Polar Rims and Greasy Pockets: A Minibinder on an FG-GAP Repeat Protein

The target is an FG-GAP repeat protein from Owenweeksia hongkongensis, and the site poses a mixed chemical problem. Greasy side chains (Val59, Phe64, Ile113, Leu115, Met173) lie among polar loops, with acidic Asp60, Glu123, Glu171 and Asp172 and basic Lys111 nearby. A binder has to cover the grease while giving the polar and charged groups suitable partners. Everything said here about structure and binding is a model's prediction, and experiments might show something different.

Target sequence: MKLFKVSLLFISLTLFSCDNVEPTIYNKVLTHGEIGFNISTTPDGGAVKLTIAPFGLSVDNTPFIKNISGKVTNSEIGDMNGDGFPELLVYTKAGENNTGNVEAVFTNGGKSISLIYFRPTAEDSRISTGYNGLDEFKVIDNQLRQRFPIYENGKATGRTRQAMYSFENGEDMGIFKLENVSEY

The binder is a 63-residue minibinder with two helices joined by a loop. Helix 1 runs along the Lys111–Ser114 loop toward Met173, and helix 2 crosses Tyr117, Leu115 and Phe64 toward Asp60.

Starting binder sequence: QQQQRSSEEIEQLEKDVEELIEIYKKQLKKNKKNKHPKSRETISKFINQKLFNLEEMLRRLRQ

Here is the predicted structure of the unmutated complex.
């Protein structure tokens, strides 16, 4: 009786410990010199909570937290405009069509973060014709590359649109500036 | 373990906080022209929280 009760309690503690582990959907650390980011997601009801937690900034390392409707697929860090301080890009996919988006920050001379706006592709008439999601993003030669299949009348054409963006700390809160569009 | 900041480091931090407040104020002003309502609101909320925290930090540094 005493040995059985101790064994049952030990088994219960083991099960409780295993059941209390909640894995993150995404977890990555990226660095550029002394500056870095801890990028993570946690479930939040029917949504996903994205946390961008900077470190090594001189004034303010408070995390940026945002609920997103889909998932994080990857993230990249780099000094895209050559000012010596990194930008962070977090790539997401959401919805029935796996629509891609970019959640991005720059670092205000290494002091704190600010948000970079990525214009929704469906709202950008320069590139939206035939757009139906399935975006892939990557930093190539300090530019953001976006690729997606082109659709016509609900059918994939077999062609891909590629958009290339630069980052400038410009007139509108830091924006991804469209530099080139091609199809292949 | 916390690290003690020198008088020189505190003065530099105060200047950096003042500069950062001005940077965010300029960003907030530019964001008023943002044509995307959800983006405009998200960015304004972000900047206003940053400004609130920085103004508190600046007050504490000047004590």
């Amino acid at each position: 009786m005493k040995l059985f009760k101790v064994s049952l309690l030990f088994i219960s503690l083991t099960l409780f410990s295993c059941d209390n582990v909640e894995p993150t959907i995404y977890n990555k650390v990226l660095t550029h010199g002394e500056i870095g980011f801890n990028i993570s997601t946690t479930p939040d009801g029917g949504a996903v909570k994205l946390t961008i937690a900077p470190f090594g900034l001189s004034v303010d390392n408070t995390p940026f937290i945002k609920n997103i409707s889909g998932k994080v697929t990857n993230s990249e860090i780099g000094d895209m405009n050559g000012d010596g301080f990194p930008e962070l890009l977090v790539y997401t996919k959401a919805g029935e069509n796996n629509t891609g988006n970019v959640e991005a920050v720059f670092t205000n001379g290494g002091k704190s973060i600010s948000l970079i706006y990525f214009r929704p592709t469906a709202e950008d008439s320069r590139i939206s014709t035939g757009y139906n999601g399935l975006d892939e993003f990557k930093v190539i030669d300090n530019q953001l590359r976006q690729r997606f299949p082109i659709y016509e009348n609900g059918k994939a054409t077999g062609r891909t649109r590629q958009a290339m963006y630069s980052f400038e700390n410009g007139e509108d809160m830091g924006i991804f500036k469209l530099e080139n569009v091609s199809e292949y | 373990q916390q690290q003690q900041r020198s008088s020189e480091e505190i003065e530099q931090l105060e200047k950096d906080v003042e500069e950062l407040i001005e940077i965010y104020k300029k960003q907030l002003k530019k964001n008023k022209k943002n044509k995307h309502p959800k983006s405009r609101e998200t960015i304004s909320k972000f900047i206003n929280q940053k400004l609130f925290n920085l103004e508190e930090m600046l007050r504490r540094l000047r004590q």

Each design below carries two mutations and is compared with the best design so far, which at first is the starting binder.

What happens when two polar residues late in helix 1 turn greasy, Lys30 to Val and Asn31 to Leu?
Result: Predicted affinity stays about the same, so the starting binder remains the best design so far. Lys30 hydrogen-bonds to the backbone of target Gly170 and packs on Glu171, while Val30 packs on Met173 instead. Residue 31 touches Met173 either way. The added greasy contact may simply offset the lost polar ones.

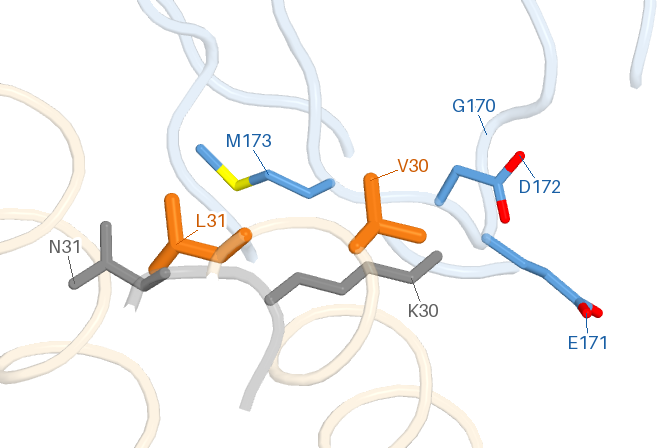
Lys30 to Val and Asn31 to Leu, with the old side chains in gray, the new ones in orange, and target residues Gly170, Glu171, Asp172 and Met173 in blue. Here and below, any dashes link polar atoms that lie close in one sampled model; some don't hold up in repeat predictions, and the text doesn't count them.

Can the middle of helix 1 take more polarity, with Leu20 to Gln and Gln27 to Lys?
Result: This design ranks worse and is set aside. Leu20 packs on target Val59, Asn108, Lys111 and Ser112; Gln20 keeps only Val59 and Lys111, plus a hydrogen bond to Ser112. Lys27 gives up Gln27's hydrogen bonds to Asn108 and Ser114 for ones to the backbone of Glu171 and Asp172. A polar side chain probably suits the spot beside Val59 less well, but the two mutations' effects cannot be separated.

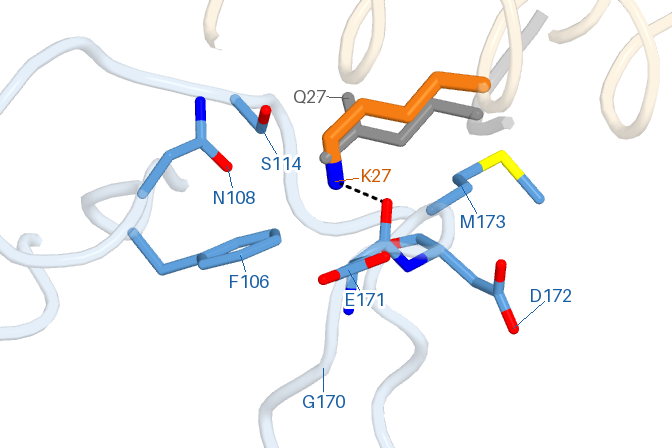
Gln27 to Lys, with target residues Phe106, Asn108, Ser114, Gly170, Glu171, Asp172 and Met173.

Does helix 2 need its large greasy residues, or will Phe46 to His and Met57 to Val do?
Result: The mutations bring no real change in predicted binding, and the best design so far stays as it was. Phe46 packs on target Phe64, Ile113, Ser114 and Leu115, and His46 loses only Ile113. Residue 57 hardly meets the target in either form. His46 is still aromatic, which may help it hold most of the patch, and new polar contacts from binder Lys30 and Lys50 may also compensate.

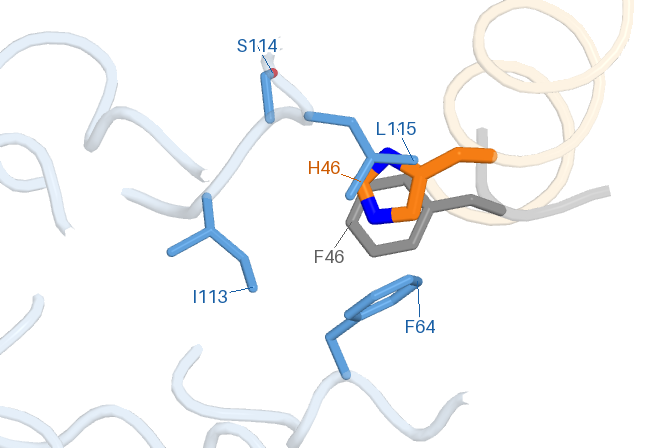
Phe46 to His, with target residues Phe64, Ile113, Ser114 and Leu115.

What does arginine do in two places at once, Gln27 to Arg on helix 1 and Lys50 to Arg on helix 2?
Result: Predicted affinity is level with the best design so far, which is kept. Arg27 retains the hydrogen bonds to target Asn108 and Ser114 and adds one to the backbone of Asp172. Arg50 keeps Lys50's salt bridge with Asp60 and adds hydrogen bonds to the backbone of Thr62 and Pro63. Yet binder His36 loses its contacts with Tyr117 and Glu123, which may cancel the gains.

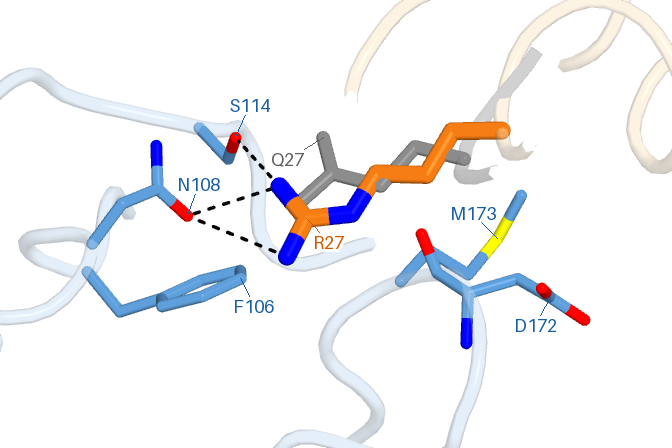
Gln27 to Arg, with target residues Phe106, Asn108, Ser114, Asp172 and Met173.

And if the same two positions become Gln27 to Glu and Lys50 to Tyr?
Result: Binding is predicted to weaken greatly, and the design is dropped. The model no longer places the binder with confidence, so there are no new contacts to read. What is at stake is Gln27's hydrogen bonding to target Asn108 and Ser114 and Lys50's salt bridge with Asp60. A likely reason is charge: Glu27 brings a negative group near Asp172, and Tyr50 cannot pair with Asp60 as a cation does.

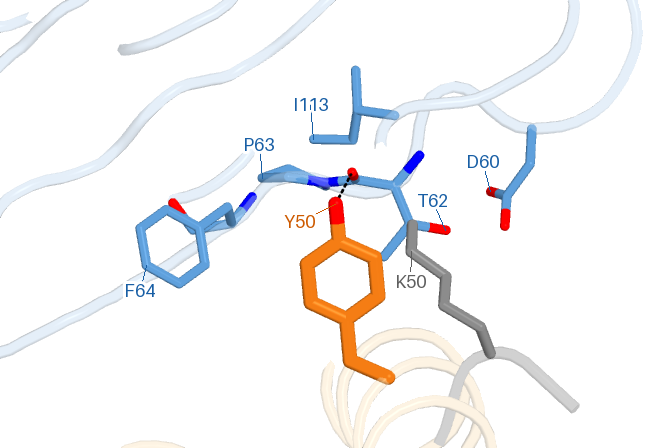
Lys50 to Tyr, with target residues Asp60, Thr62, Pro63, Phe64 and Ile113.

Are small changes of size safer, with Gln27 to Asn and Phe46 to Tyr?
Result: No; this design ranks far worse, and the best design so far stands. Tyr46 keeps all of Phe46's packing on target Phe64, Ile113, Ser114 and Leu115, and even gains a hydrogen bond to the backbone of Ile113. Asn27 still packs on Met173 but loses the hydrogen bonds to Asn108 and Ser114, perhaps because it is shorter. The contacts therefore point toward position 27, without proving it.

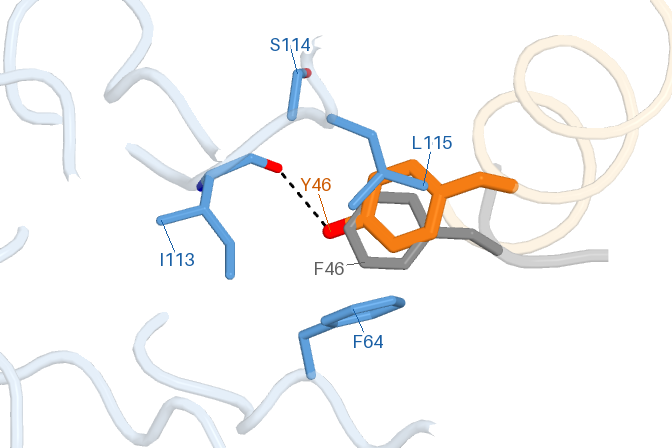
Phe46 to Tyr, with target residues Phe64, Ile113, Ser114 and Leu115.

Is there room for more grease on both helices, through Asn31 to Leu and Thr42 to Phe?
Result: The predictions show no meaningful difference, and nothing is carried forward. Phe42 packs on target Phe64, Lys66 and Leu115, where Thr42 scarcely reaches Leu115. Leu31, however, has only a faint contact with Met173, and binder His36 loses its hydrogen bond to Glu123. The new packing may be paid for by these losses.

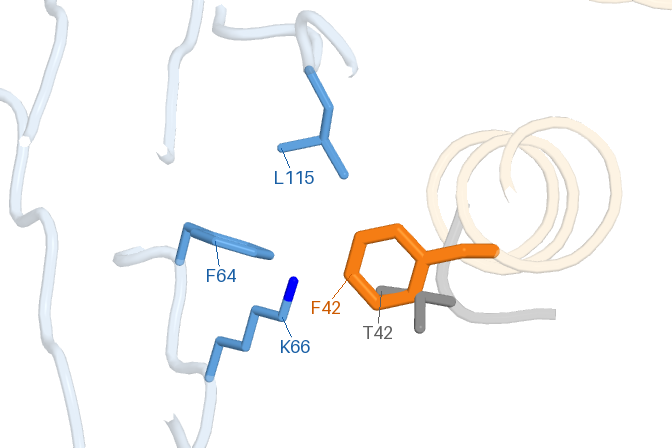
Thr42 to Phe, with target residues Phe64, Lys66 and Leu115.

How does helix 1 respond to Leu28 to Pro, made together with Lys50 to Arg on helix 2?
Result: Predicted affinity decreases sharply, and the mutations are not kept. The binder again lacks a trustworthy placement, so its new contacts cannot be described. Leu28 has no steady contact with the target, whereas Lys50 pairs with Asp60. Proline disrupts helices, and Arg50 costs nothing in its earlier pairing with Arg27, so Pro28 is the likelier cause.

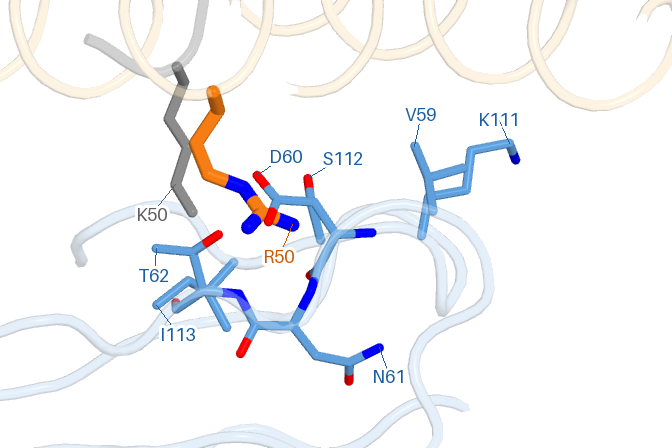
Lys50 to Arg, the variant laid onto the earlier design's pose, with target residues Val59, Asp60, Asn61, Thr62, Lys111, Ser112 and Ile113.

Can the interface spare two aromatic rings, with Tyr24 to Thr on helix 1 and Phe46 to Asn on helix 2?
Result: It is predicted to diminish binding severely, so both rings stay. Tyr24 hydrogen-bonds to target Ser112 and to the backbone of Ile113; Thr24 makes no steady contact. Asn46 keeps only Phe64 of the four residues Phe46 covers. Small polar side chains probably cannot replace this aromatic surface, though the design does not show which loss matters more.

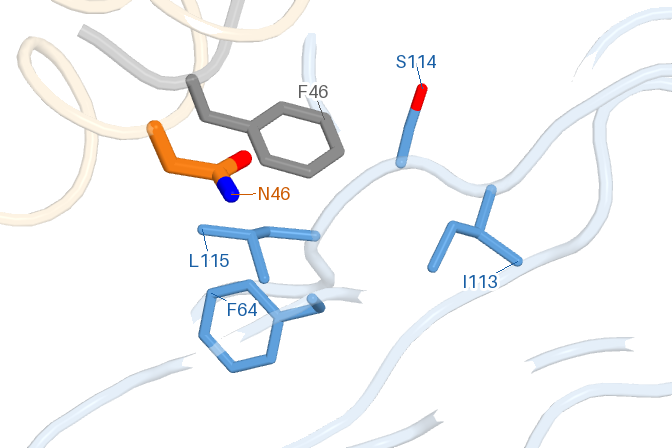
Phe46 to Asn, with target residues Phe64, Ile113, Ser114 and Leu115.

What if an aromatic ring is added early in helix 1, Leu13 to Tyr, while Lys30 to Ala trims its far end?
Result: This design ranks better and becomes the best design so far. Leu13 only grazes target Ser58 and Val59, whereas Tyr13 packs on Val59 and hydrogen-bonds to its backbone. Ala30 gives up Lys30's contacts with Gly170 and Glu171. Tyrosine offers both a ring and a polar group, a plausible source of the gain, though the mutations are not tested apart.

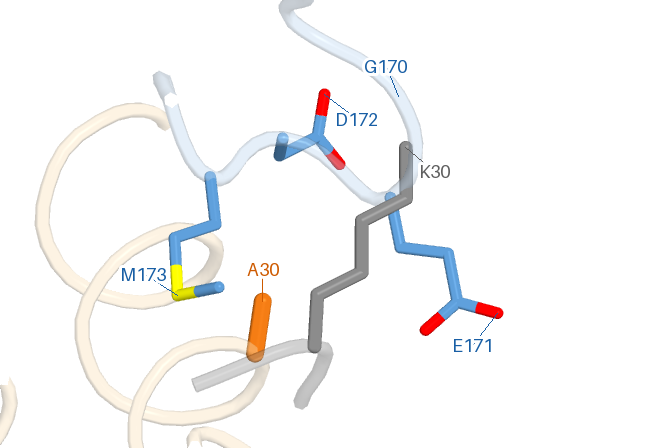
Lys30 to Ala, with target residues Gly170, Glu171, Asp172 and Met173.

On this new background, do Asp16 to Val and Ser39 to Leu add useful grease?
Result: Binding is predicted to hold steady, and the Tyr13 and Ala30 design is kept. Val16 packs on target Lys111, and Leu39 covers Pro120 as well as Tyr117, which Ser39 already touches. In exchange, Tyr13 loses its contacts with Val59, and binder Glu19 its salt bridge with Lys111. Gains and losses may roughly balance.

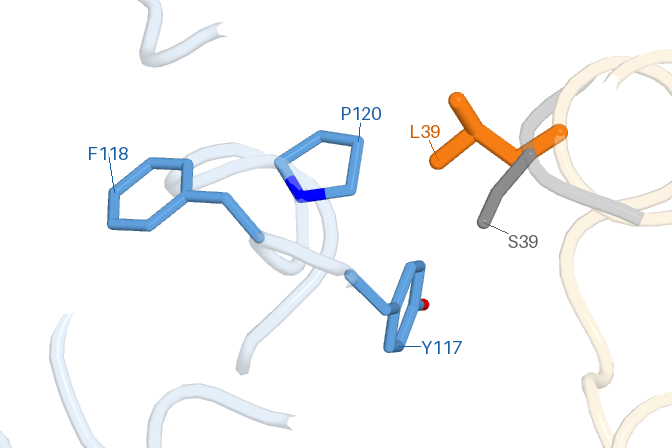
Ser39 to Leu, the old binder laid onto the new pose, with target residues Tyr117, Phe118 and Pro120.

How sensitive is helix 1 to near-neighbor swaps, Ile23 to Leu and Lys26 to Gln?
Result: Hardly at all; the design ranks level, and the best design so far is unchanged. Residue 23 packs on target Asn108 in either form, and residue 26 makes only slight contact with Asp172 before and after. Leucine is as greasy as isoleucine, which fits the flat outcome.

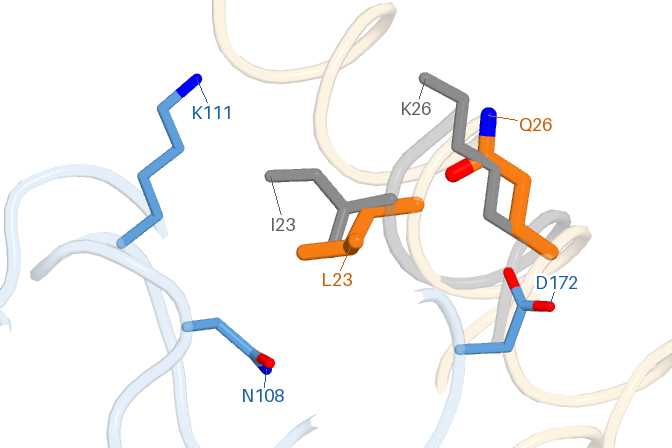
Ile23 to Leu and Lys26 to Gln, with target residues Asn108, Lys111 and Asp172.

What do Thr42 to Ile and Lys50 to Arg do together on helix 2?
Result: Predicted affinity increases, and this becomes the best design so far. Ile42 packs on target Tyr117, while Thr42 has only a weak touch on Leu115. Arg50 keeps the salt bridge with Asp60, packs on Thr62 and hydrogen-bonds to the backbone of Thr62 and Pro63. More grease at one position and more hydrogen bonding at the other could both contribute; their shares are unknown.

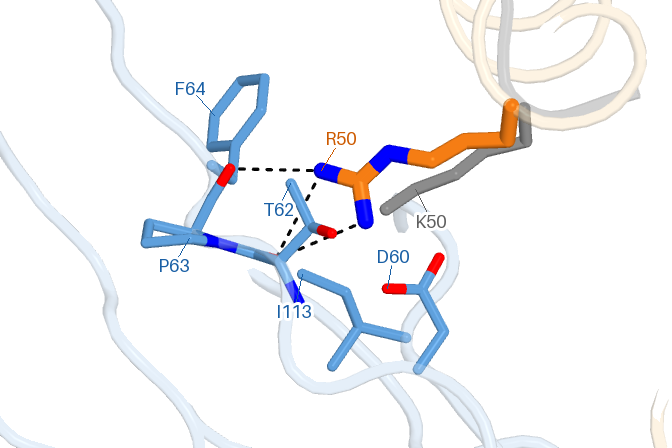
Lys50 to Arg, with target residues Asp60, Thr62, Pro63, Phe64 and Ile113.

Does the loop gain from a longer, charged residue, Asn34 to Arg, alongside Glu55 to Ser on helix 2?
Result: The ranking barely moves, and neither mutation is carried forward. Arg34 keeps Asn34's packing on target Met173 and adds a hydrogen bond to the backbone of Gly174. Residue 55 has no steady target contact in either form. The contacts do not explain why the extra hydrogen bond brings no predicted benefit.

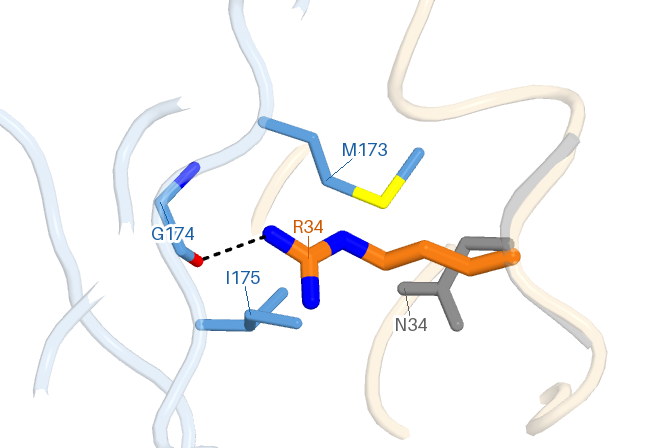
Asn34 to Arg, with target residues Met173, Gly174 and Ile175.

Can helix 2 give up two positive charges, with Lys38 to Leu and Arg50 to Tyr?
Result: The change is predicted to weaken binding, so the best design so far keeps both charges. Lys38 forms a salt bridge with target Glu123, while Leu38 only brushes Tyr117. Tyr50 still hydrogen-bonds to the backbone of Thr62 and Pro63 and adds packing on Ile113, but the salt bridge with Asp60 is gone. Losing two charge pairs is a reasonable explanation, with the shares unresolved.

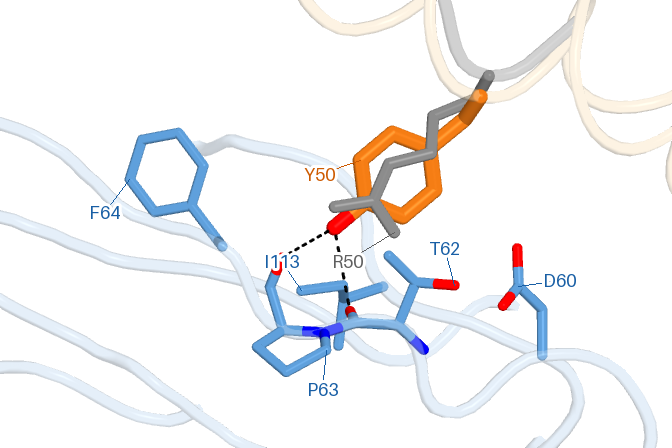
Arg50 to Tyr, with target residues Asp60, Thr62, Pro63, Phe64 and Ile113.

The overall best is therefore the design with Leu13 to Tyr, Lys30 to Ala, Thr42 to Ile and Lys50 to Arg, which is predicted to bind better than the starting binder.

Final binder sequence: QQQQRSSEEIEQYEKDVEELIEIYKKQLKANKKNKHPKSREIISKFINQRLFNLEEMLRRLRQ

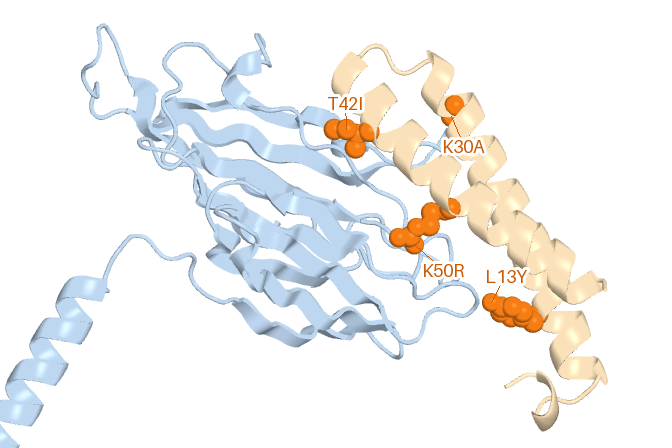
The whole final complex, with the target in pale blue, the binder in pale orange, and the side chains that differ from the start as orange spheres.

What does this target want from a binder? On helix 1, the predictions favor Tyr13 against Val59, greasy Leu20 beside it, and Tyr24 at Ser112 and Ile113. Position 27 favors a side chain that hydrogen-bonds to Asn108 and Ser114: Gln serves, Arg is tolerated, and Lys, Glu and Asn appear only in designs that rank worse. On helix 2, position 46 favors an aromatic ring over Phe64 and Leu115; Phe is the safe choice, His is tolerated, and Tyr remains unclear. Position 50 favors a positive charge facing Asp60, and Lys38 plausibly does the same for Glu123. Ile42 belongs to a design that ranks better, though a larger Phe there, paired with Leu31, brings no gain. Positions 23, 26 and 34 tolerate the changes tried, and Lys30 appears dispensable. It seems wise to avoid proline within helix 1, a negative charge near Asp172, and small polar residues in place of the central rings. Because every design changes two residues at once, these lessons are leads to test singly.